# A helical minibinder against an Enterococcus glycosyltransferase

The starting design is a 65-residue minibinder that lays two helices against a family 2 glycosyltransferase from Enterococcus.

Target sequence: MDLVTIIVTVYNGENTIISTINSILKQTYTNIEIIIIDDYSTDETWKIINNIAKGDSRVKIYKNIVKGRARALNLAIERSSGRYIANIDADDLSHPERIARQVDFLKKNKQFGFVSTDALIIFNDENPRWDSKITLDNEYNYTQVFDEIKWSNNITHSSIMIDTKIIKKDIFKYNESLKKVLDYDLWITLYTHGYHLANLNEKLVAKRIHINQSYESKN

Starting binder: MSKKEELKKIQFILKVIKGLGSQLSEEFEESGTTDPEDIADYAAVFDRLFDWFEATIKRLKEVLS

This is the structural model for those sequences.
């Protein structure tokens, strides 16, 4: 069973990081390591993730070297030991079968070094309502990203997995000069290097959208 | 390099341009303004896409000649 590294970068995630990490610790794929990079949080995040790491040896925590999300992501990749590297945002949730299905897909479809998934949208502290059919389907419905990216469906950064035997860690690297759109910049890099990207047409990540419960406050 | 492969690259570039534009528009609607540093990041990625588009057109012209 190949090792999978799940990378998590976090800034001021005190209200969400526990649920995010718990969704990874509960994966049916058991040979995992979790690398959490704290990007100079000013809330209780560091204390929280330190306690999580004391309770489970698969969780490894680090402070970022210099503040910046791209730097944090690159540090997590640098510390990774896994054959596969998966990302999840510090306020999102993974389906229990996400890692198992993405690893199995990449093993069976070696022309792809990259696989993302679809996402559910959840608001504030909602729990996701996963599709029960995901665990019964051993055949993958997928889109080849370069041929079939629909205008309304971008690659979900929180759902990506990379096979490091195909896409080497010196290519799977974020542009540290960017604070925004660093995911789009990575997609361009992967495509221009000739890599093939797939998306599973299954909702295996829940993306959390934070909204004010009053409709008068939209920012 | 095949004509079909270069045309697929153009299609991908256009889809990414449209996705970036939509994301920028959504951020402006949410904030009412956009941070100049954030605009610079968008501009850097657009410039990279346009450089790649130009290179792809050049290769396509070579295939067609």
């Amino acid at each position: 069973m190949d090792l999978v590294t799940i990378i998590v970068t976090v800034y001021n995630g005190e209200n969400t990081i526990i649920s995010t990490i718990n969704s990874i610790l509960k994966q049916t794929y058991t040979n995992i390591e979790i690398i959490i990079i704290d990007d100079y949080s000013t809330d209780e995040t560091w204390k929280i993730i330190n306690n999580i790491a004391k309770g489970d040896s698969r969780v490894k925590i680090y402070k970022n070297i210099v503040k910046g999300r791209a730097r944090a992501l690159n540090l997590a990749i640098e510390r990774s030991s896994g054959r596969y590297i998966a990302n999840i945002d510090a306020d999102d949730l993974s389906h229990p079968e996400r890692i198992a299905r993405q690893v199995d897909f990449l093993k069976k479809n070696k022309q792809f070094g990259f696989v993302s998934t679809d996402a559910l949208i959840i608001f504030n502290d909602e729990n996701p309502r996963w599709d029960s059919k995901i665990t019964l389907d051993n055949e993958y419905n997928y889109t080849q990203v370069f041929d079939e990216i629909k205008w309304s469906n971008n690659i979900t950064h929180s759902s990506i997995m990379i096979d490091t035997k195909i896409i080497k860690k010196d290519i799977f690297k974020y542009n540290e000069s960017l604070k925004k759109v660093l995911d789009y910049d990575l997609w361009i890099t992967l495509y221009t290097h000739g890599y093939h990207l797939a998306n599973l047409n299954e909702k295996l990540v829940a993306k959390r959208i934070h909204i004010n419960q009053s409709y008068e406050s939209k920012n | 390099m095949s004509k079909k492969e270069e045309l697929k690259k153009i299609q991908f570039i256009l889809k990414v341009i449209k996705g970036l534009g939509s994301q920028l528009s959504e951020e402006f609607e949410e904030s009412g303004t956009t941070d100049p540093e954030d605009i610079a990041d968008y501009a850097a990625v657009f410039d990279r896409l346009f450089d790649w588009f130009e290179a792809t057109i050049k290769r396509l012209k070579e295939v067609l000649s």

On binder helix 1, Phe12 rests on target Phe146 and Tyr191, while Val16 and Leu20 meet target Tyr184. On helix 2, Val45, Leu49 and Trp52 cover a largely nonpolar strip running from target Leu178 to Thr192, and binder Asp41 and Arg48 supply hydrogen bonds. All structures and effects described here come from computation rather than experiment.

## Helix 2 and the margins of helix 1

When K9W and D41W are introduced into the starting design, predicted binding declines sharply, and the binder can no longer be placed reliably. Binder Lys9 only grazes target Tyr191, but Asp41 lies against target Leu178 and hydrogen-bonds to the backbone of Lys179 and Lys180. Tryptophan cannot accept such bonds as a carboxylate does, a plausible cause, although the substitutions are not separated.

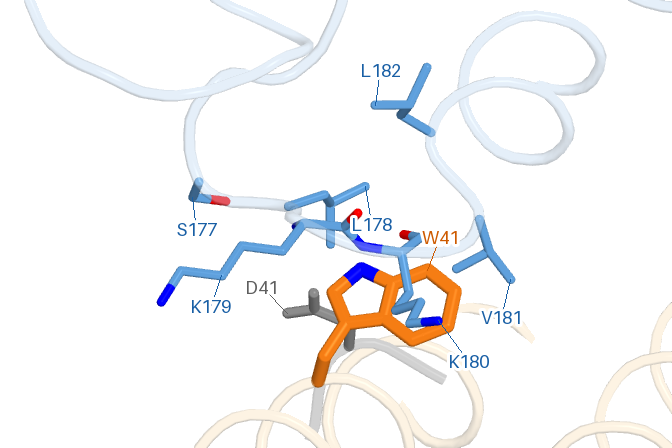
D41W, laid onto the earlier pose beside target Leu178, Lys179 and Lys180, with the old side chain gray, the new one orange and target residues blue. Each close-up shows one of several predicted models, with close polar atoms joined by dashes; the text goes by what most predictions agree on, which may be fewer bonds.

In silico, the affinity of the S31N and V45A variant falls far below that of the start, and its position is uncertain. Binder Ser31 has no lasting contact, whereas Val45 sits on target Leu178 and Val181. Alanine may be too short to cover that hydrophobic patch.

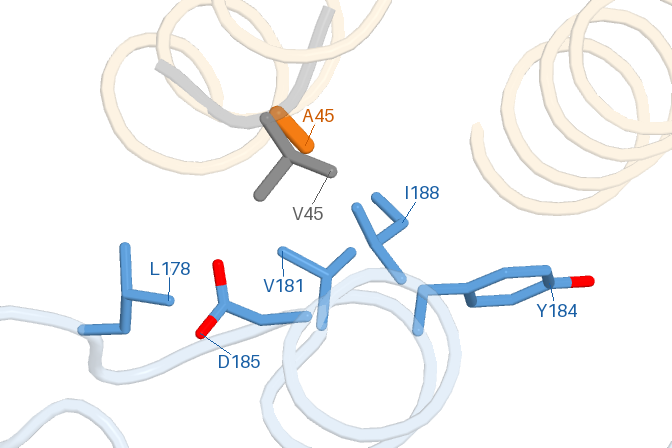
V45A beside target Leu178, Val181 and Tyr184.

Relative to the start, K15E with L49A makes the modelled interaction neither stronger nor weaker. Either charge at binder position 15 merely brushes the target around Ile149 and Trp151. Ala49 gives up most of the leucine's contact with target Ile188. In possible compensation, the backbone of binder Gly19 gains a hydrogen bond to target Tyr184, and binder Val45 reaches target Asp185.

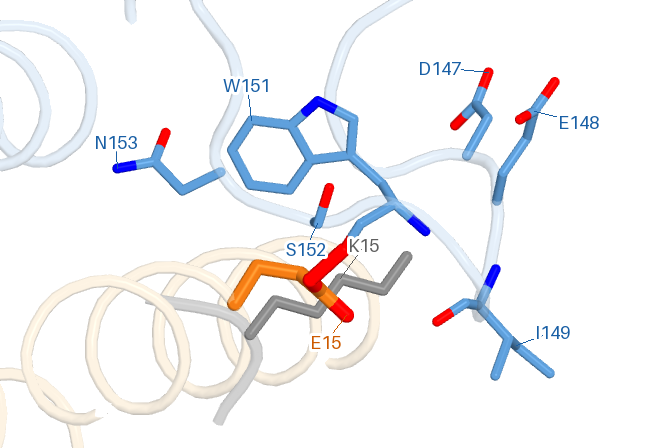
K15E beside target Asp147, Ile149, Trp151 and Asn153.

E26D has no appreciable predicted effect on binding. Neither acid makes a persistent contact with the target, so shortening this binder side chain presumably costs nothing.

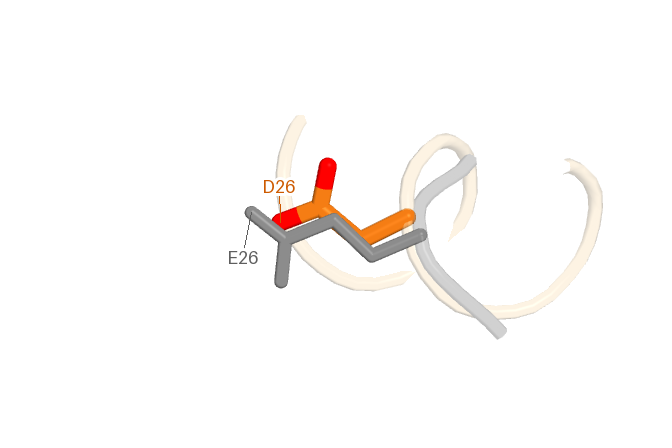
E26D, with no target residue near enough to be drawn.

The computed outcome of Q11S with W52S is a complex of about the same stability. Binder position 11 remains marginal. Trp52 lies across target Ile188, Tyr191 and Thr192, while serine scarcely reaches Thr192, so this broad aromatic contact appears dispensable here.

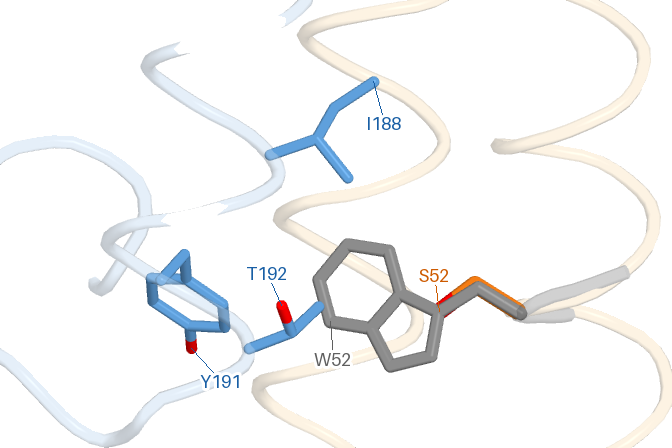
W52S beside target Ile188, Tyr191 and Thr192.

After D41G and R48M, the binder is expected to lose much of its affinity, and no dependable bound arrangement emerges. Binder Arg48 forms a salt bridge with target Asp185, hydrogen-bonds to its backbone and to Thr189, and leans on Ile188. Methionine could mimic only the nonpolar part, while glycine removes the carboxylate that holds the target's Lys179 loop. Either loss could explain the result. The starting design remains the best so far.

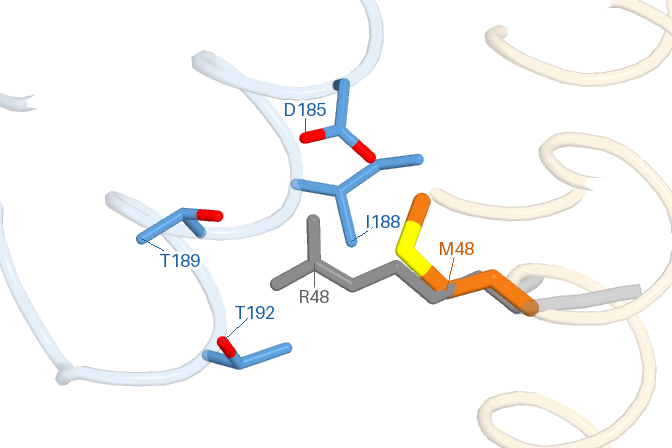
R48M, laid onto the earlier pose beside target Asp185, Ile188 and Thr189.

## Around target Phe146, Lys180 and Tyr184

When K15L is introduced, predicted binding improves. The binder's lysine only skirts the target around Asp147 and Trp151, whereas leucine settles against Phe146. Covering this ring with an uncharged, aliphatic side chain probably helps, and the earlier glutamate made no such contact. Binder Gln11 also gains contact with target Ile149, while Trp52 leaves target Ile188. K15L is carried forward.

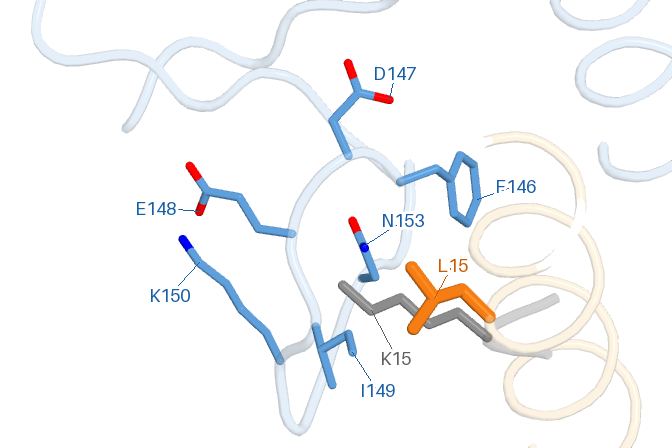
K15L beside target Phe146, Asp147 and Ile149.

Relative to the best design so far, E27D with Y42F leaves the predicted interaction about as strong. The shorter acid at binder position 27 loses its salt bridge to target Lys180, and binder Val45 slips off target Val181. Phe42 meets Val181 as the tyrosine did, suggesting that the hydroxyl matters little. The pair is not kept.

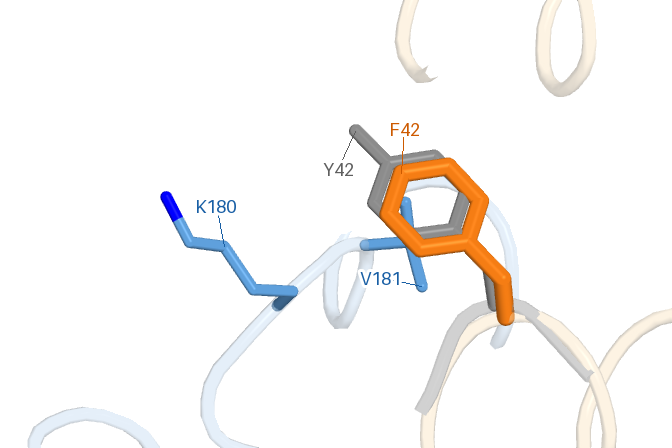
Y42F beside target Lys180 and Val181.

The computed affinity of the V16A variant declines relative to the best design so far. In that design, binder Val16 contacts target Phe146 and Ile188. Alanine instead lies against target Tyr184 and makes a backbone hydrogen bond to it. Meanwhile, binder Gln11 loses its hydrogen bonds to the target backbone at Phe146 and Asp147, along with its contact with Ile149. Valine's bulk may help seat the helix, and it stays.

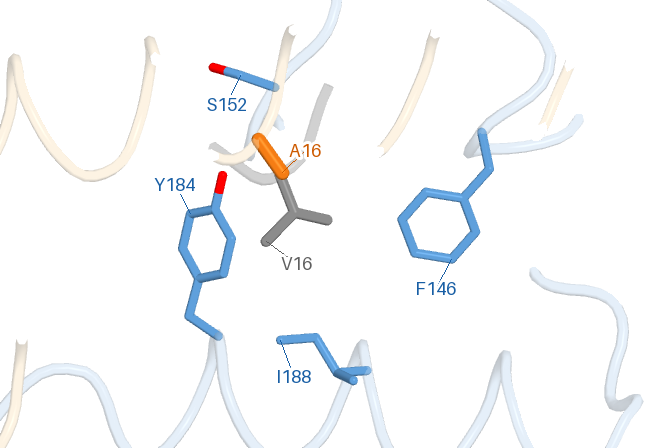
V16A beside target Phe146, Tyr184 and Ile188.

E27D combined with F53E is predicted to be highly favorable. Binder Asp27 trades the salt bridge with target Lys180 for contact with Tyr184, while position 53 has no steady contact before or after. The binder shifts as a whole: its Phe12 reaches target His196, its Val16 target Tyr191, and its Leu20 target Trp187. Binder Gln11 lets go of target Phe146, Asp147 and Ile149.

Better seating of helix 1 on these aromatic residues may account for the gain. Because E27D brought no benefit alongside Y42F, F53E may be important, but no step isolates it, and the contacts do not explain the shift. Both substitutions join K15L in the best design so far.

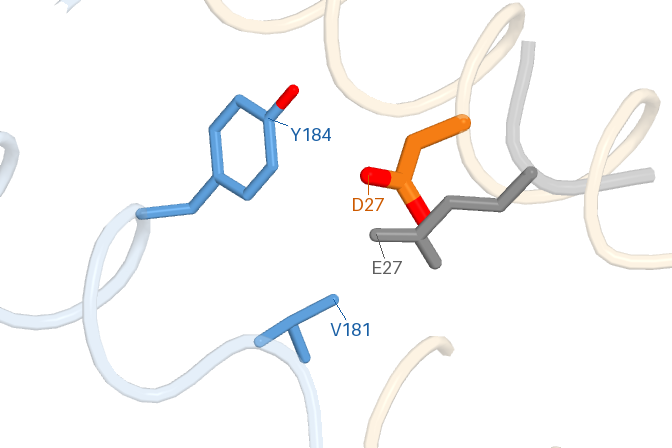
E27D beside target Val181 and Tyr184, with the old binder laid onto the new pose.

## Binder Leu20 and the contact face of helix 2

The modelled outcome of L20I with D41E is a less stable complex. Binder Ile20 keeps the leucine's target partners, Phe146, Trp187 and Ile188, and Glu41 keeps the hydrogen bonds to the target backbone. However, binder Gln23 leaves target Tyr184 and binder Val45 leaves target Leu178, although Trp52 regains target Ile188. Altered branching or a longer acid may disturb the neighboring fit. Neither is retained.

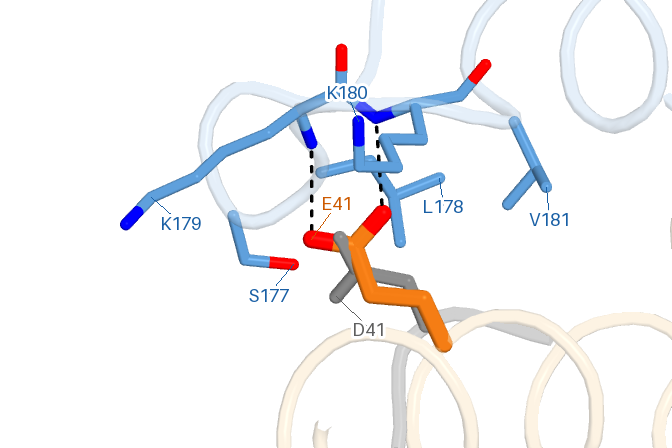
D41E beside target Leu178, Lys179 and Lys180.

After L20E, the binder is expected to show a large loss in affinity against the best design so far. Glutamate still touches target Phe146 and Trp187 but no longer Ile188. The likely cost is stripping water from a charge in a hydrophobic site. Leucine stays.

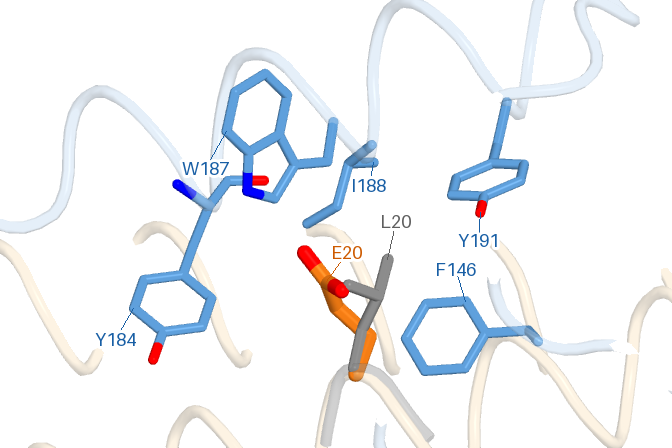
L20E beside target Phe146, Trp187 and Ile188.

When E37N and R48I are introduced, predicted binding declines steeply, with no well-defined complex. Asparagine cannot reproduce the salt bridge from binder Glu37 to target Lys179, and isoleucine cannot make the arginine's polar bonds to target Asp185 and Thr189. As in the earlier step that replaced Arg48, its share of the loss cannot be separated out. The pair is dropped.

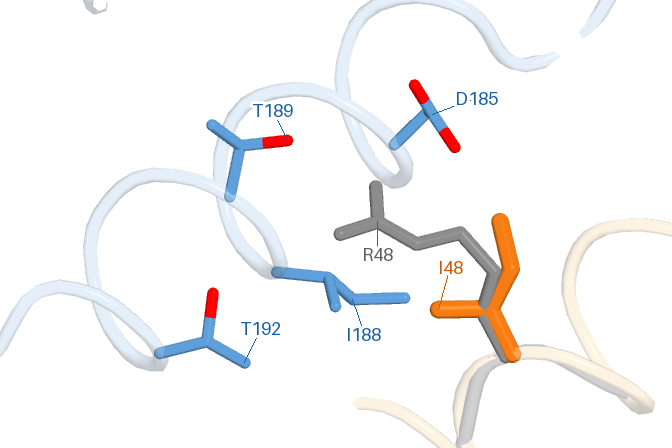
R48I, laid onto the earlier pose beside target Asp185, Ile188 and Thr189.

In silico, the L20H and Y42M variant has far lower affinity than the best design so far. Binder His20 keeps the leucine's partners and adds hydrogen bonds to target Asn153 and the backbone of Tyr184. Met42, however, hardly reaches target Val181, binder Phe12 loses target Tyr191 and His196, and binder Val45 loses target Leu178. The new bonds apparently do not repay the lost packing and the burial of a polar ring, and the variant is set aside.

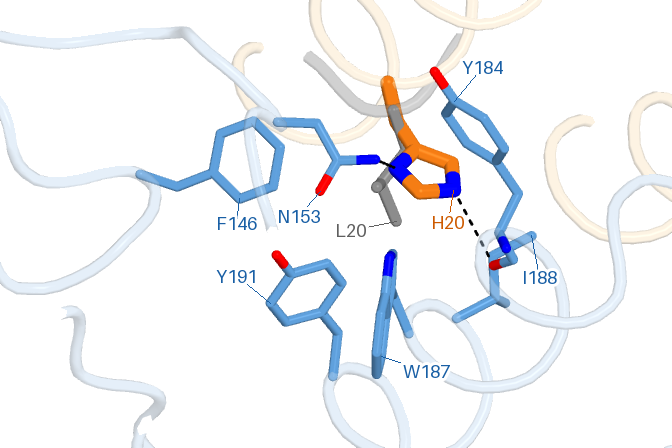
L20H beside target Phe146, Asn153, Tyr184 and Trp187.

Relative to the best design so far, L20F with V45K makes the predicted interaction much weaker and leaves the binder's placement unresolved. Binder Val45 sits among target Leu178, Val181, Tyr184 and Asp185. Despite that nearby acid, lysine may be too long and polar for the site, and phenylalanine may crowd the space that Leu20 fills. Neither is adopted.

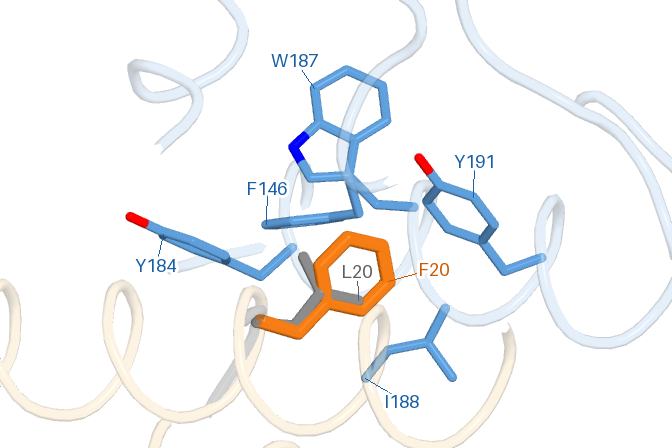
L20F, laid onto the earlier pose beside target Phe146, Trp187 and Ile188.

## The interface as a whole

The best design overall carries K15L, E27D and F53E. It is predicted to bind far better than the start, with a confidently modelled interface.

Final binder: MSKKEELKKIQFILLVIKGLGSQLSEDFEESGTTDPEDIADYAAVFDRLFDWEEATIKRLKEVLS

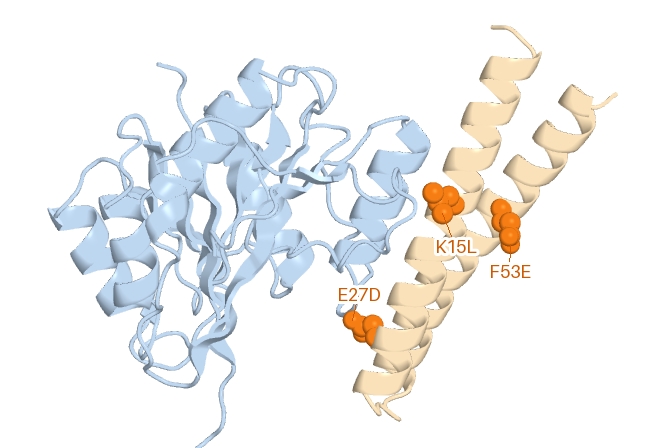
The final complex, with the target pale blue, the binder pale orange and the K15L, E27D and F53E side chains as orange spheres.

The predictions favor a hydrophobic face on binder helix 1, where Phe12, Leu15, Val16 and Leu20 together cover target Phe146, Trp187, Ile188 and Tyr191. Single substitutions support leucine over lysine at 15, valine over alanine at 16, and leucine over glutamate at 20. Binder Asp27 and Glu53 are favored as a pair, apparently through how the binder sits.

On helix 2, where the evidence comes from paired substitutions, the predictions favor a short carboxylate at 41 for the target's Lys179 and Lys180 backbone, a compact branched hydrophobe at 45, and arginine at 48 for target Asp185 and Thr189. Binder positions 26, 49 and 52 appear tolerant, at least in the starting design. The changes to avoid are charged or polar side chains at 20 and 45, smaller ones at 16 and 45, and loss of the hydrogen-bonding groups at 41 and 48.